A nanobody against a VbhA domain-containing antitoxin

The site on the antitoxin VbhA domain-containing protein of Corynebacterium auriscanis posed a problem of mixed chemistry. On this mostly helical surface, acidic side chains lay among aromatic rings and serines, so a binder had to cover nonpolar patches while accommodating charged groups that are costly to take out of water. All structures and effects on binding described here were computed rather than measured, and they may be mistaken.

Target sequence: MLTDREVYRWLDGRIPASVDRTSALNDLDADEDEEAVMSLVAEAFEEGELSLEIVETLKREYPESGYPLESIEWYERQIIENSFEK

Starting nanobody (VHH) sequence: QVQLVESGGGSVQAGGSLRLSCAASGRTNIIATMAWFRQAPGKERENVAVINFPGDRTYYAESVKGRFTISRDNAKNTVYLQMNSLKPEDTAVYYCAATYKPFRYGISESRVKYWGQGTQVTVSS

This is the structural model for those sequences.
Amino acid sequence: MLTDREVYRWLDGRIPASVDRTSALNDLDADEDEEAVMSLVAEAFEEGELSLEIVETLKREYPESGYPLESIEWYERQIIENSFEK
Amino acid sequence: QVQLVESGGGSVQAGGSLRLSCAASGRTNIIATMAWFRQAPGKERENVAVINFPGDRTYYAESVKGRFTISRDNAKNTVYLQMNSLKPEDTAVYYCAATYKPFRYGISESRVKYWGQGTQVTVSS
């Protein structure tokens, strides 16, 4: 299992540089590494840059029920539902 | 691209109840979190309650625990705040809030993406 900071670095390397990192970097500066991951996930999702491959990795790293897994699964459902209609 | 419209505000005697509603429209499929904030005269706006999209996780400010209940109807894209045992100090403008960001423990104003225009709640003694 990766640490939250290691998950962030992994995620950062797979999300285009154009996705806004402001909230995530503020979270890192506050040593809120899990929140930093979820901030970057949220920004990537909003911009259409969150892939199902990334979602699968996040579910493996955050497997316990509750936050953040519930949010990751909600994002997954939105991605699937939108691609079905497109 | 998300519009929030509050309703249900008004005046009530202390000890009474009100139910606020917030209808979301537009690009609602990106909303992960909805919340209620309030701002009393001369005070900072404060988070009162938060709910996630499925509706199974909530957060309440200590000052309202046991009296207020947040809930949502996902079919109507509507969030409710049931306010019971109202006190004069609950008098404030109540704002509906929404974001695509999840929450762990409450939510700060800086994480809110969309705001409603607010609805006045007045509790007289």

Numbering runs sequentially along each chain and follows no antibody scheme. In the starting model, the binder's CDR1 lay against target F45, E46, W74 and N82, and CDR2 against target Y67 and W74. CDR3 spanned the target's acidic stretch from D27 to E46 and also reached its Y67, S71 and Y75. Each round made one mutation in the binder's parent sequence, meaning the best design up to that point, and was judged against it.

Round 1. For K101N, predicted binding to the target was lower. In CDR3, K101 had formed a salt bridge with target E43, donated a hydrogen bond to target S23 and rested against target A42. The asparagine variant could not be placed reliably. A short, neutral amide probably lacked the reach and charge suited to this acidic region, and the lysine was kept.

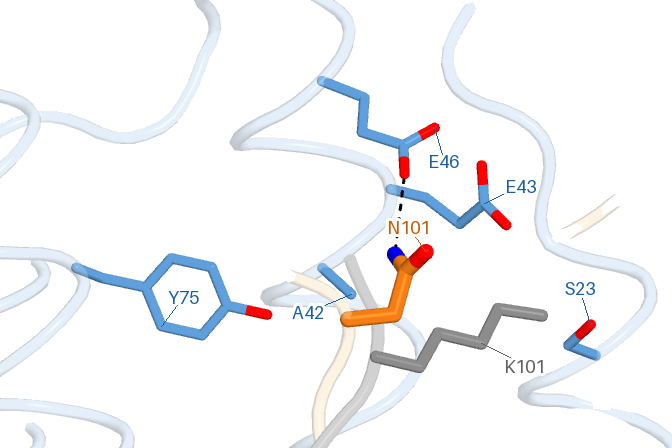
K101N near target S23, A42 and E43, with the old side chain in gray, the new one in orange and target residues in blue. Dashes in these pictures mark polar contacts in a single prediction; the text goes by what most predictions agree on, which may be fewer bonds.

Round 2. In the N29F variant, modelled recognition of the target was poorer than in the parent sequence. N29 in CDR1 had been hydrogen-bonded to target N82, and with phenylalanine the binding arrangement became uncertain. A phenyl ring cannot replace an amide's hydrogen bond, which may explain the loss. The parent sequence stayed as it was.

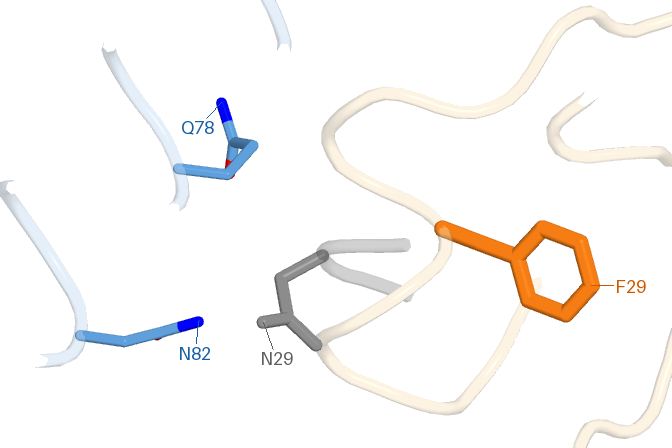
N29F beside target Q78 and N82, with the variant laid onto the earlier design's pose.

Round 3. After F103I, the binder was predicted to bind far more tightly. This CDR3 position only grazed target Y67 with either side chain, so its own contacts did not explain the gain. Elsewhere, binder P54 settled against target S71 and W74, and binder R57 formed a salt bridge with target E70. Binder F53 left target W74, while binder K101 lost its bonds to target S23 and E43. The smaller, branched residue may have let the loops seat differently. F103I was carried forward into the parent sequence.

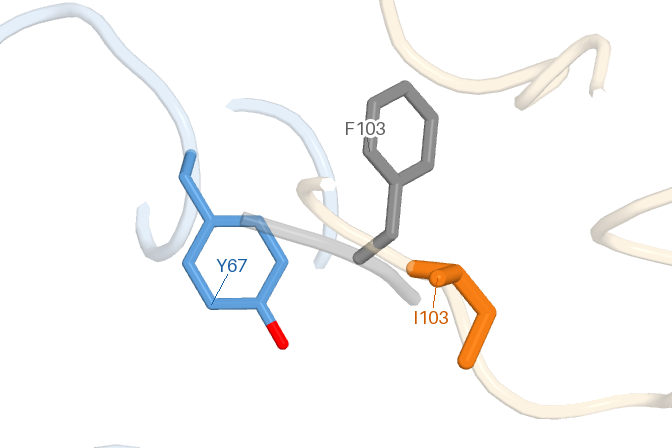
F103I beside target Y67.

Round 4. Under P102I, computed binding to the target was essentially unaffected. P102 in CDR3 had lain against target S71 and Y75, with a backbone hydrogen bond to target Y67. Isoleucine kept the packing without that bond, and binder P54 lost contact with target S71. The proline ring therefore seemed dispensable, but the mutation offered no clear advantage and was not adopted.

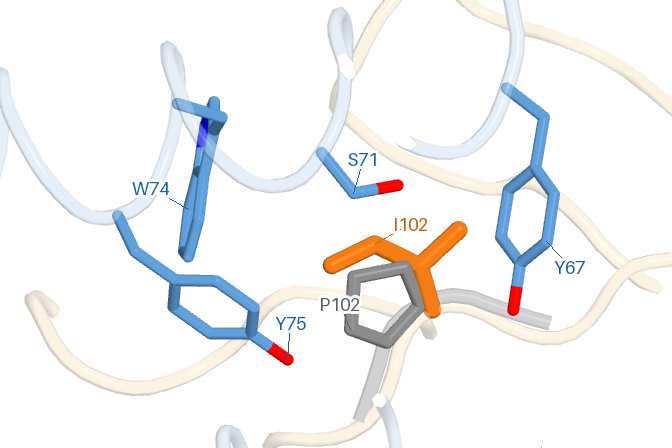
P102I among target Y67, S71, W74 and Y75.

Round 5. For I30S, expected binding to the target was much lower. Both side chains touched target F45 from CDR1, but serine offers an aromatic ring far less nonpolar surface, a plausible cause of the drop. The backbone hydrogen bond from binder P102 to target Y67 also disappeared, as did a salt bridge between binder K113 and target E43. I30 was retained.

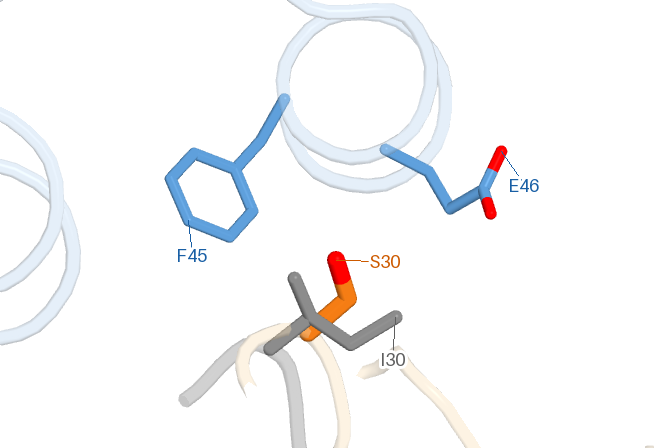
I30S next to target F45 and E46.

Round 6. In the R111F variant, predicted recognition of the target was far poorer than in the parent sequence. R111 in CDR3 had formed a salt bridge with target D27, and its replacement left no dependable model of the complex. An uncharged ring was presumably a poor partner for that carboxylate. The arginine stayed.

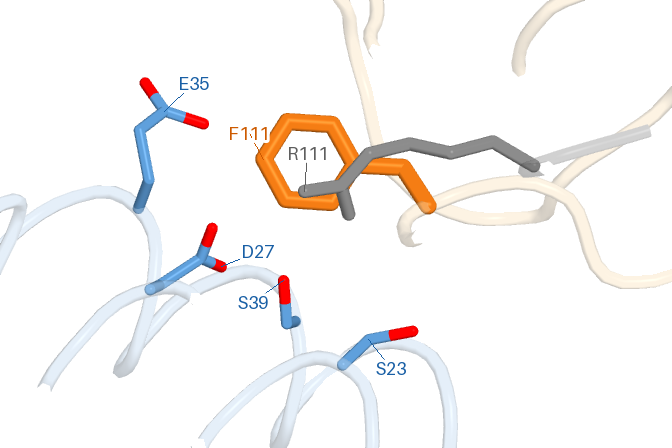
R111F with target S23, D27, E35 and S39.

Round 7. After I31L, the binder was expected to bind much more loosely. I31 in CDR1 had only brushed target W74, yet the leucine variant found no convincing position on the target. Direct contacts did not account for this. Leucine branches one carbon farther from the backbone than isoleucine, a difference that may have disturbed the loop's own packing. The mutation was dropped.

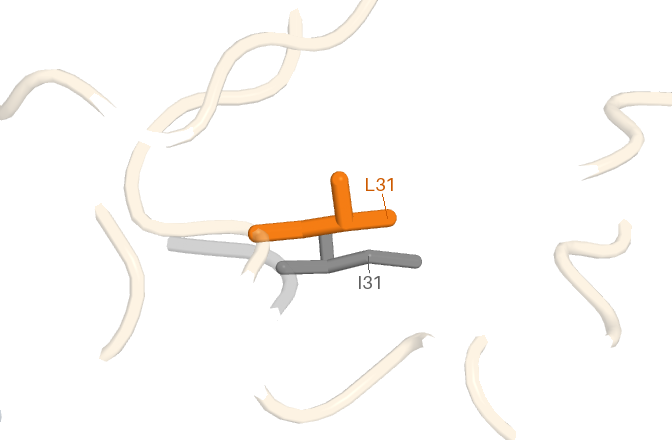
I31L, with no target residue close enough to be drawn.

Round 8. Under R104M, modelled binding to the target was far worse. R104 in CDR3 had paired with target E34 in a salt bridge and leaned on target Y67. With methionine, the binder's placement was uncertain. Methionine is long and flexible but lacks the charged guanidinium group, which suggested that a long side chain alone was not enough. The parent sequence was unchanged.

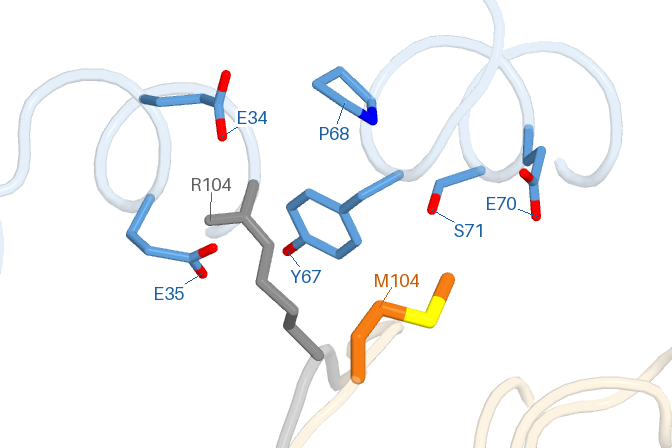
R104M near target E34, E35 and Y67, with the variant superimposed on the earlier design's pose.

Round 9. For P54I, computed binding to the target was much lower. P54 in CDR2 had rested on target S71 and W74, and isoleucine kept these contacts while also reaching target E70. Binder R104 switched its salt bridge from target E34 to E35, and binder P102 lost its backbone bond to target Y67. The added contact may have come at the expense of a loop shape set by proline, which was kept.

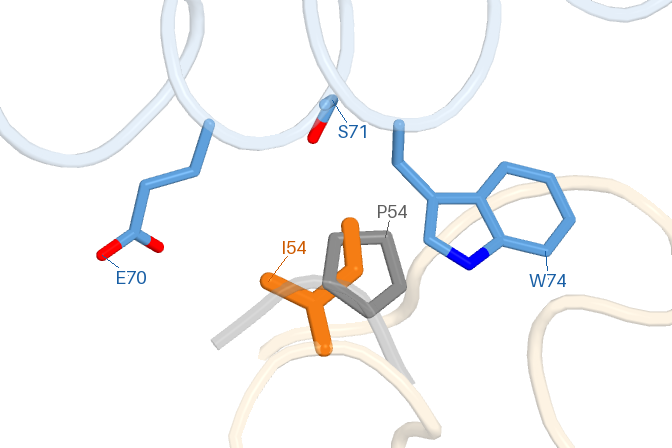
P54I against target E70, S71 and W74.

Round 10. In the P54K variant, recognition of the target was predicted to be far poorer than in the parent sequence. Lysine exchanged proline's packing against target S71 and W74 for a salt bridge with target E70. Binder F53 took over that packing, and binder D56 came close to the like charge of target E70. This repulsion, or the loss of proline's rigidity, may have outweighed the new ion pair. The mutation was set aside.

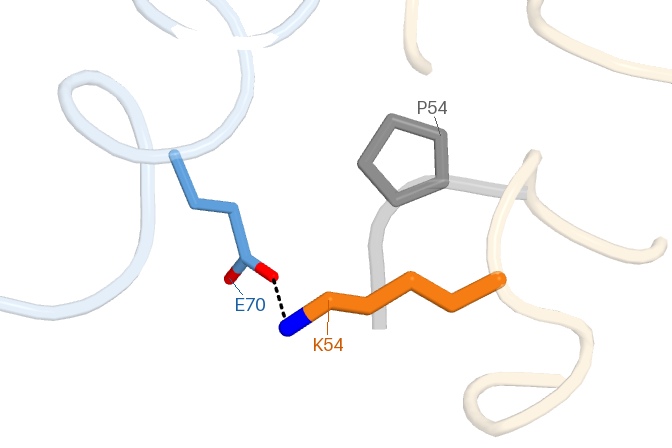
P54K beside target E70, with the old binder laid onto the new pose.

Round 11. After P102D, the binder was predicted to bind more tightly. Proline had touched target S71 and Y75 and made a backbone hydrogen bond to target Y67. Aspartate stayed against S71 and hydrogen-bonded to it, while its backbone bonded to Y75 instead. Binder R104 lost its salt bridge with target E34. A short hydrogen-bond acceptor apparently suited this cluster of hydroxyl groups, despite the target's overall acidity. P102D joined F103I in the parent sequence.

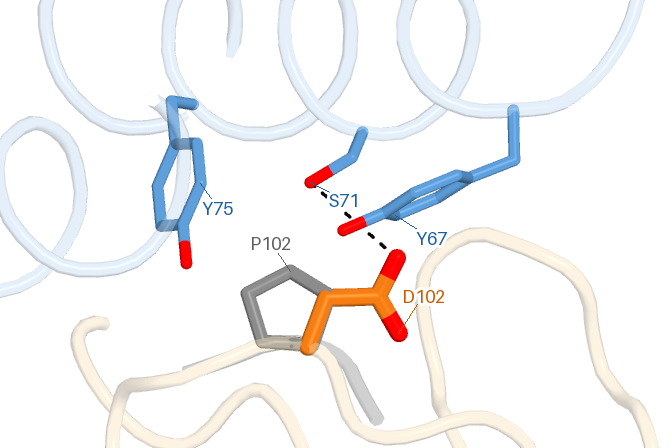
P102D with target Y67, S71 and Y75.

Round 12. Under R104L, expected binding to the target was far worse. In the new parent sequence, R104 lay against target Y67 without its earlier salt bridge, so a nonpolar substitute might have seemed adequate. The leucine variant, however, gave no trustworthy complex. Arginine may have contributed through its flat, cationic end near the ring or through longer-range attraction to the acidic surface. It was retained.

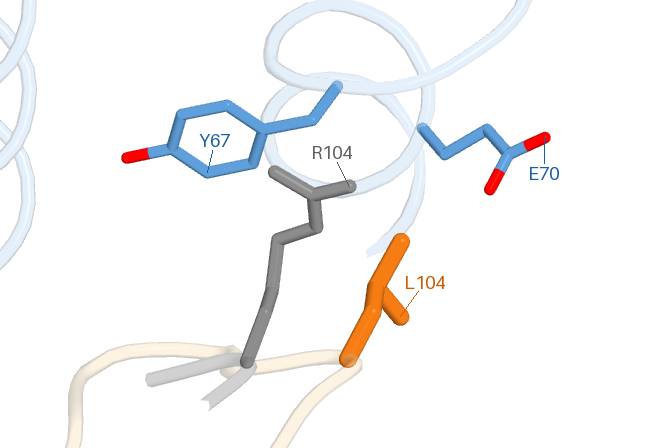
R104L near target Y67 and E70.

Round 13. For I31L, now tried in the presence of D102, predicted binding to the target was again much lower. This time the complex could be modelled, and leucine skimmed target W74 just as isoleucine had. Binder R27 lost its hydrogen bond to the backbone of target E46, and binder P54 came away from target W74. These losses elsewhere were consistent with I31 helping to position the loops, and it stayed.

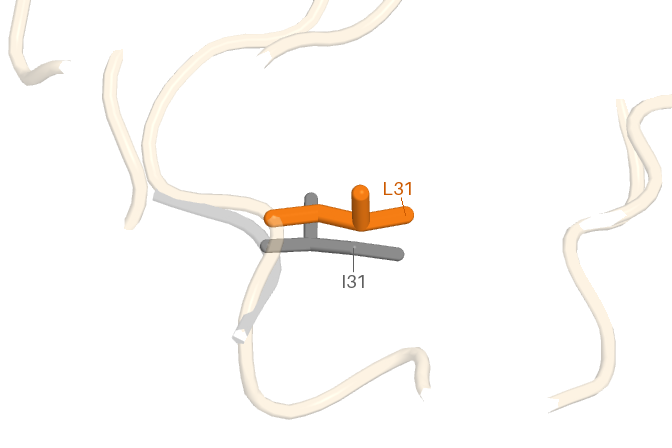
I31L in close-up, with no target residue near enough to appear.

Round 14. In the D102L variant, modelled recognition of the target was far poorer than in the parent sequence. Leucine lay against target S71 and W74 but gave up the hydrogen bonds to target S71 and Y75. A salt bridge between binder K101 and target D27 was also lost. Together with rounds 4 and 11, this suggested that hydrogen bonding was worth more here than nonpolar bulk. D102 was kept.

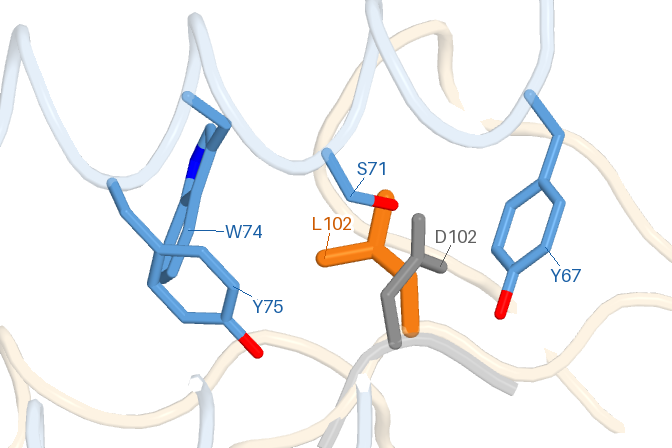
D102L among target Y67, S71, W74 and Y75.

Round 15. After R104M, repeated on the current parent sequence, the binder was expected to bind much more loosely. Arginine had rested on target Y67, and the methionine variant once more lacked a reliable placement. Since the salt bridge to target E34 was already absent, the need for arginine appeared to go beyond that pairing. The mutation was not adopted.

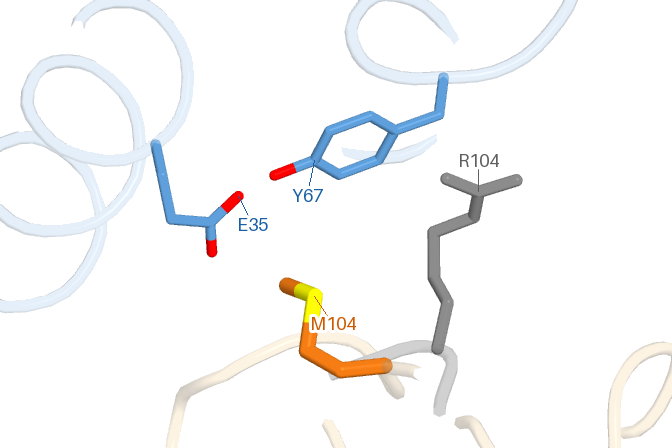
R104M near target E35 and Y67, with the variant overlaid on the earlier design's pose.

Round 16. Under P54Y, computed binding to the target was worse. Tyrosine preserved proline's contact with target W74, and binder F53 gained one with target S71, but binder D102 lost its backbone hydrogen bond to target Y75. As with isoleucine and lysine, a larger and less constrained residue seemed to unsettle the surrounding interface. P54 remained.

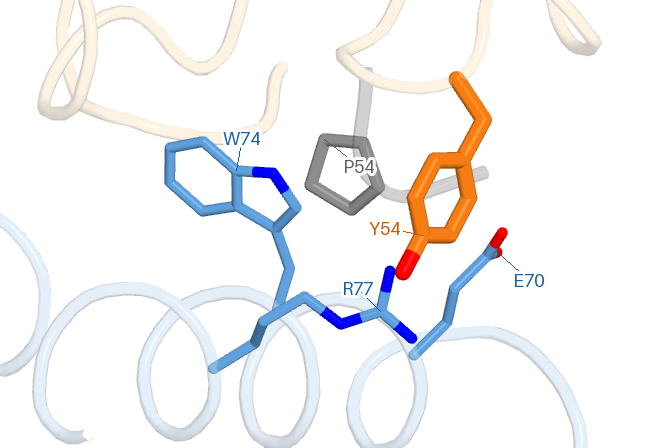
P54Y with target E70, W74 and R77, with the old binder superimposed on the new pose.

Round 17. For N29L, predicted binding to the target was much lower. N29 had still been hydrogen-bonded to target N82, and no well-defined complex emerged with leucine. Because leucine is close to asparagine in size, the missing polar amide was a likelier explanation than bulk alone, both here and for phenylalanine. The asparagine was kept.

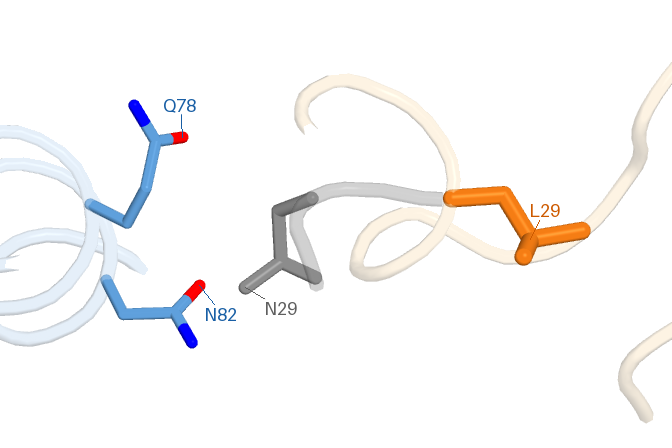
N29L beside target Q78 and N82, with the variant laid onto the earlier design's pose.

Round 18. In the R27H variant, expected recognition of the target was far poorer than in the parent sequence. R27 in CDR1 had held target E46 through a salt bridge to its side chain and a hydrogen bond to its backbone. Histidine made no persistent contact with the target, probably because it is shorter and mostly uncharged at neutral pH. R27 was retained.

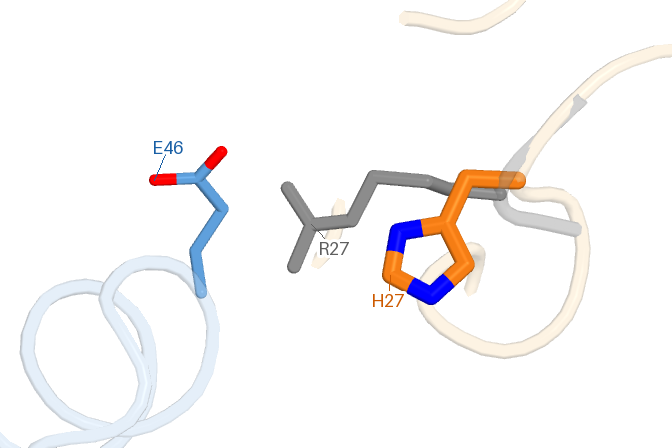
R27H beside target E46.

Round 19. After R104D, the binder was predicted to bind much more loosely. Arginine had lain against target Y67, whereas the aspartate variant could not be positioned with any certainty. The mutation removed the same cationic group as methionine and leucine had, and its negative charge may also have been repelled by the acidic surface. The parent sequence stood.

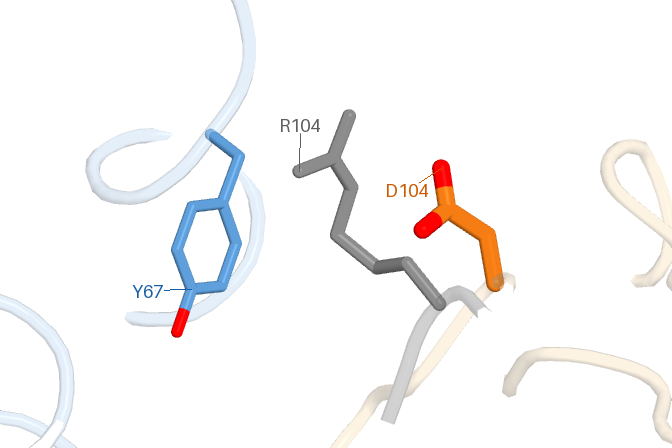
R104D near target Y67, with the variant overlaid on the earlier design's pose.

The best design overall carried F103I and P102D. It was predicted to bind far better than the starting nanobody, and its interface was modelled with confidence.

Final sequence: QVQLVESGGGSVQAGGSLRLSCAASGRTNIIATMAWFRQAPGKERENVAVINFPGDRTYYAESVKGRFTISRDNAKNTVYLQMNSLKPEDTAVYYCAATYKDIRYGISESRVKYWGQGTQVTVSS

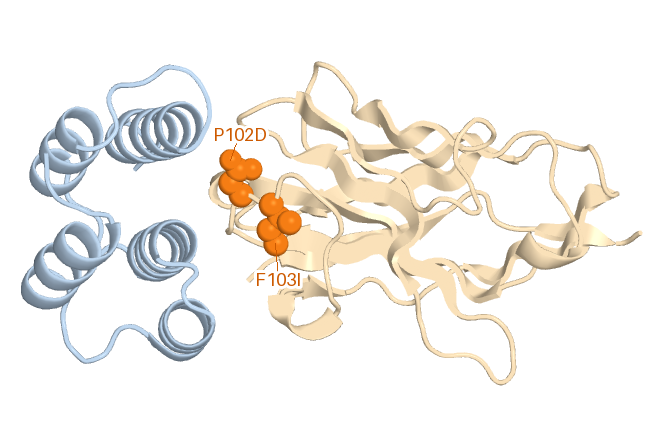
The whole final complex, with the target in pale blue, the binder in pale orange and the side chains changed by F103I and P102D as orange spheres.

The predictions favored a binder that met this target's acidic residues with long, positively charged side chains. In the final model, binder R27 paired with target E46, K101 with target D27 and E35, R111 with target D27, and K113 with target E43. Arginine was also preferred at binder position 104, against target Y67, even without a salt bridge. The target's other rings took nonpolar partners, with binder I30 on target F45 and binder A32, F53 and P54 on target W74. Binder Y100 lay across target A42, E43 and E46 and hydrogen-bonded to target E43 and Y75, although, like binder A32, F53 and K113, it was never tested by mutation.

Small polar side chains were favored where they had a hydrogen-bonding partner, namely binder N29 at target N82 and binder D102 at target S71. Shape appeared to matter at binder positions 31 and 103, where isoleucine was preferred despite scant target contact, and at 54, where proline outperformed every replacement tried. The predictions argued against removing the binder's positive charges at 27, 101, 104 or 111, replacing its N29 or D102 with nonpolar residues, shrinking I30 to serine, or giving up P54 for a larger side chain, even one that added a contact.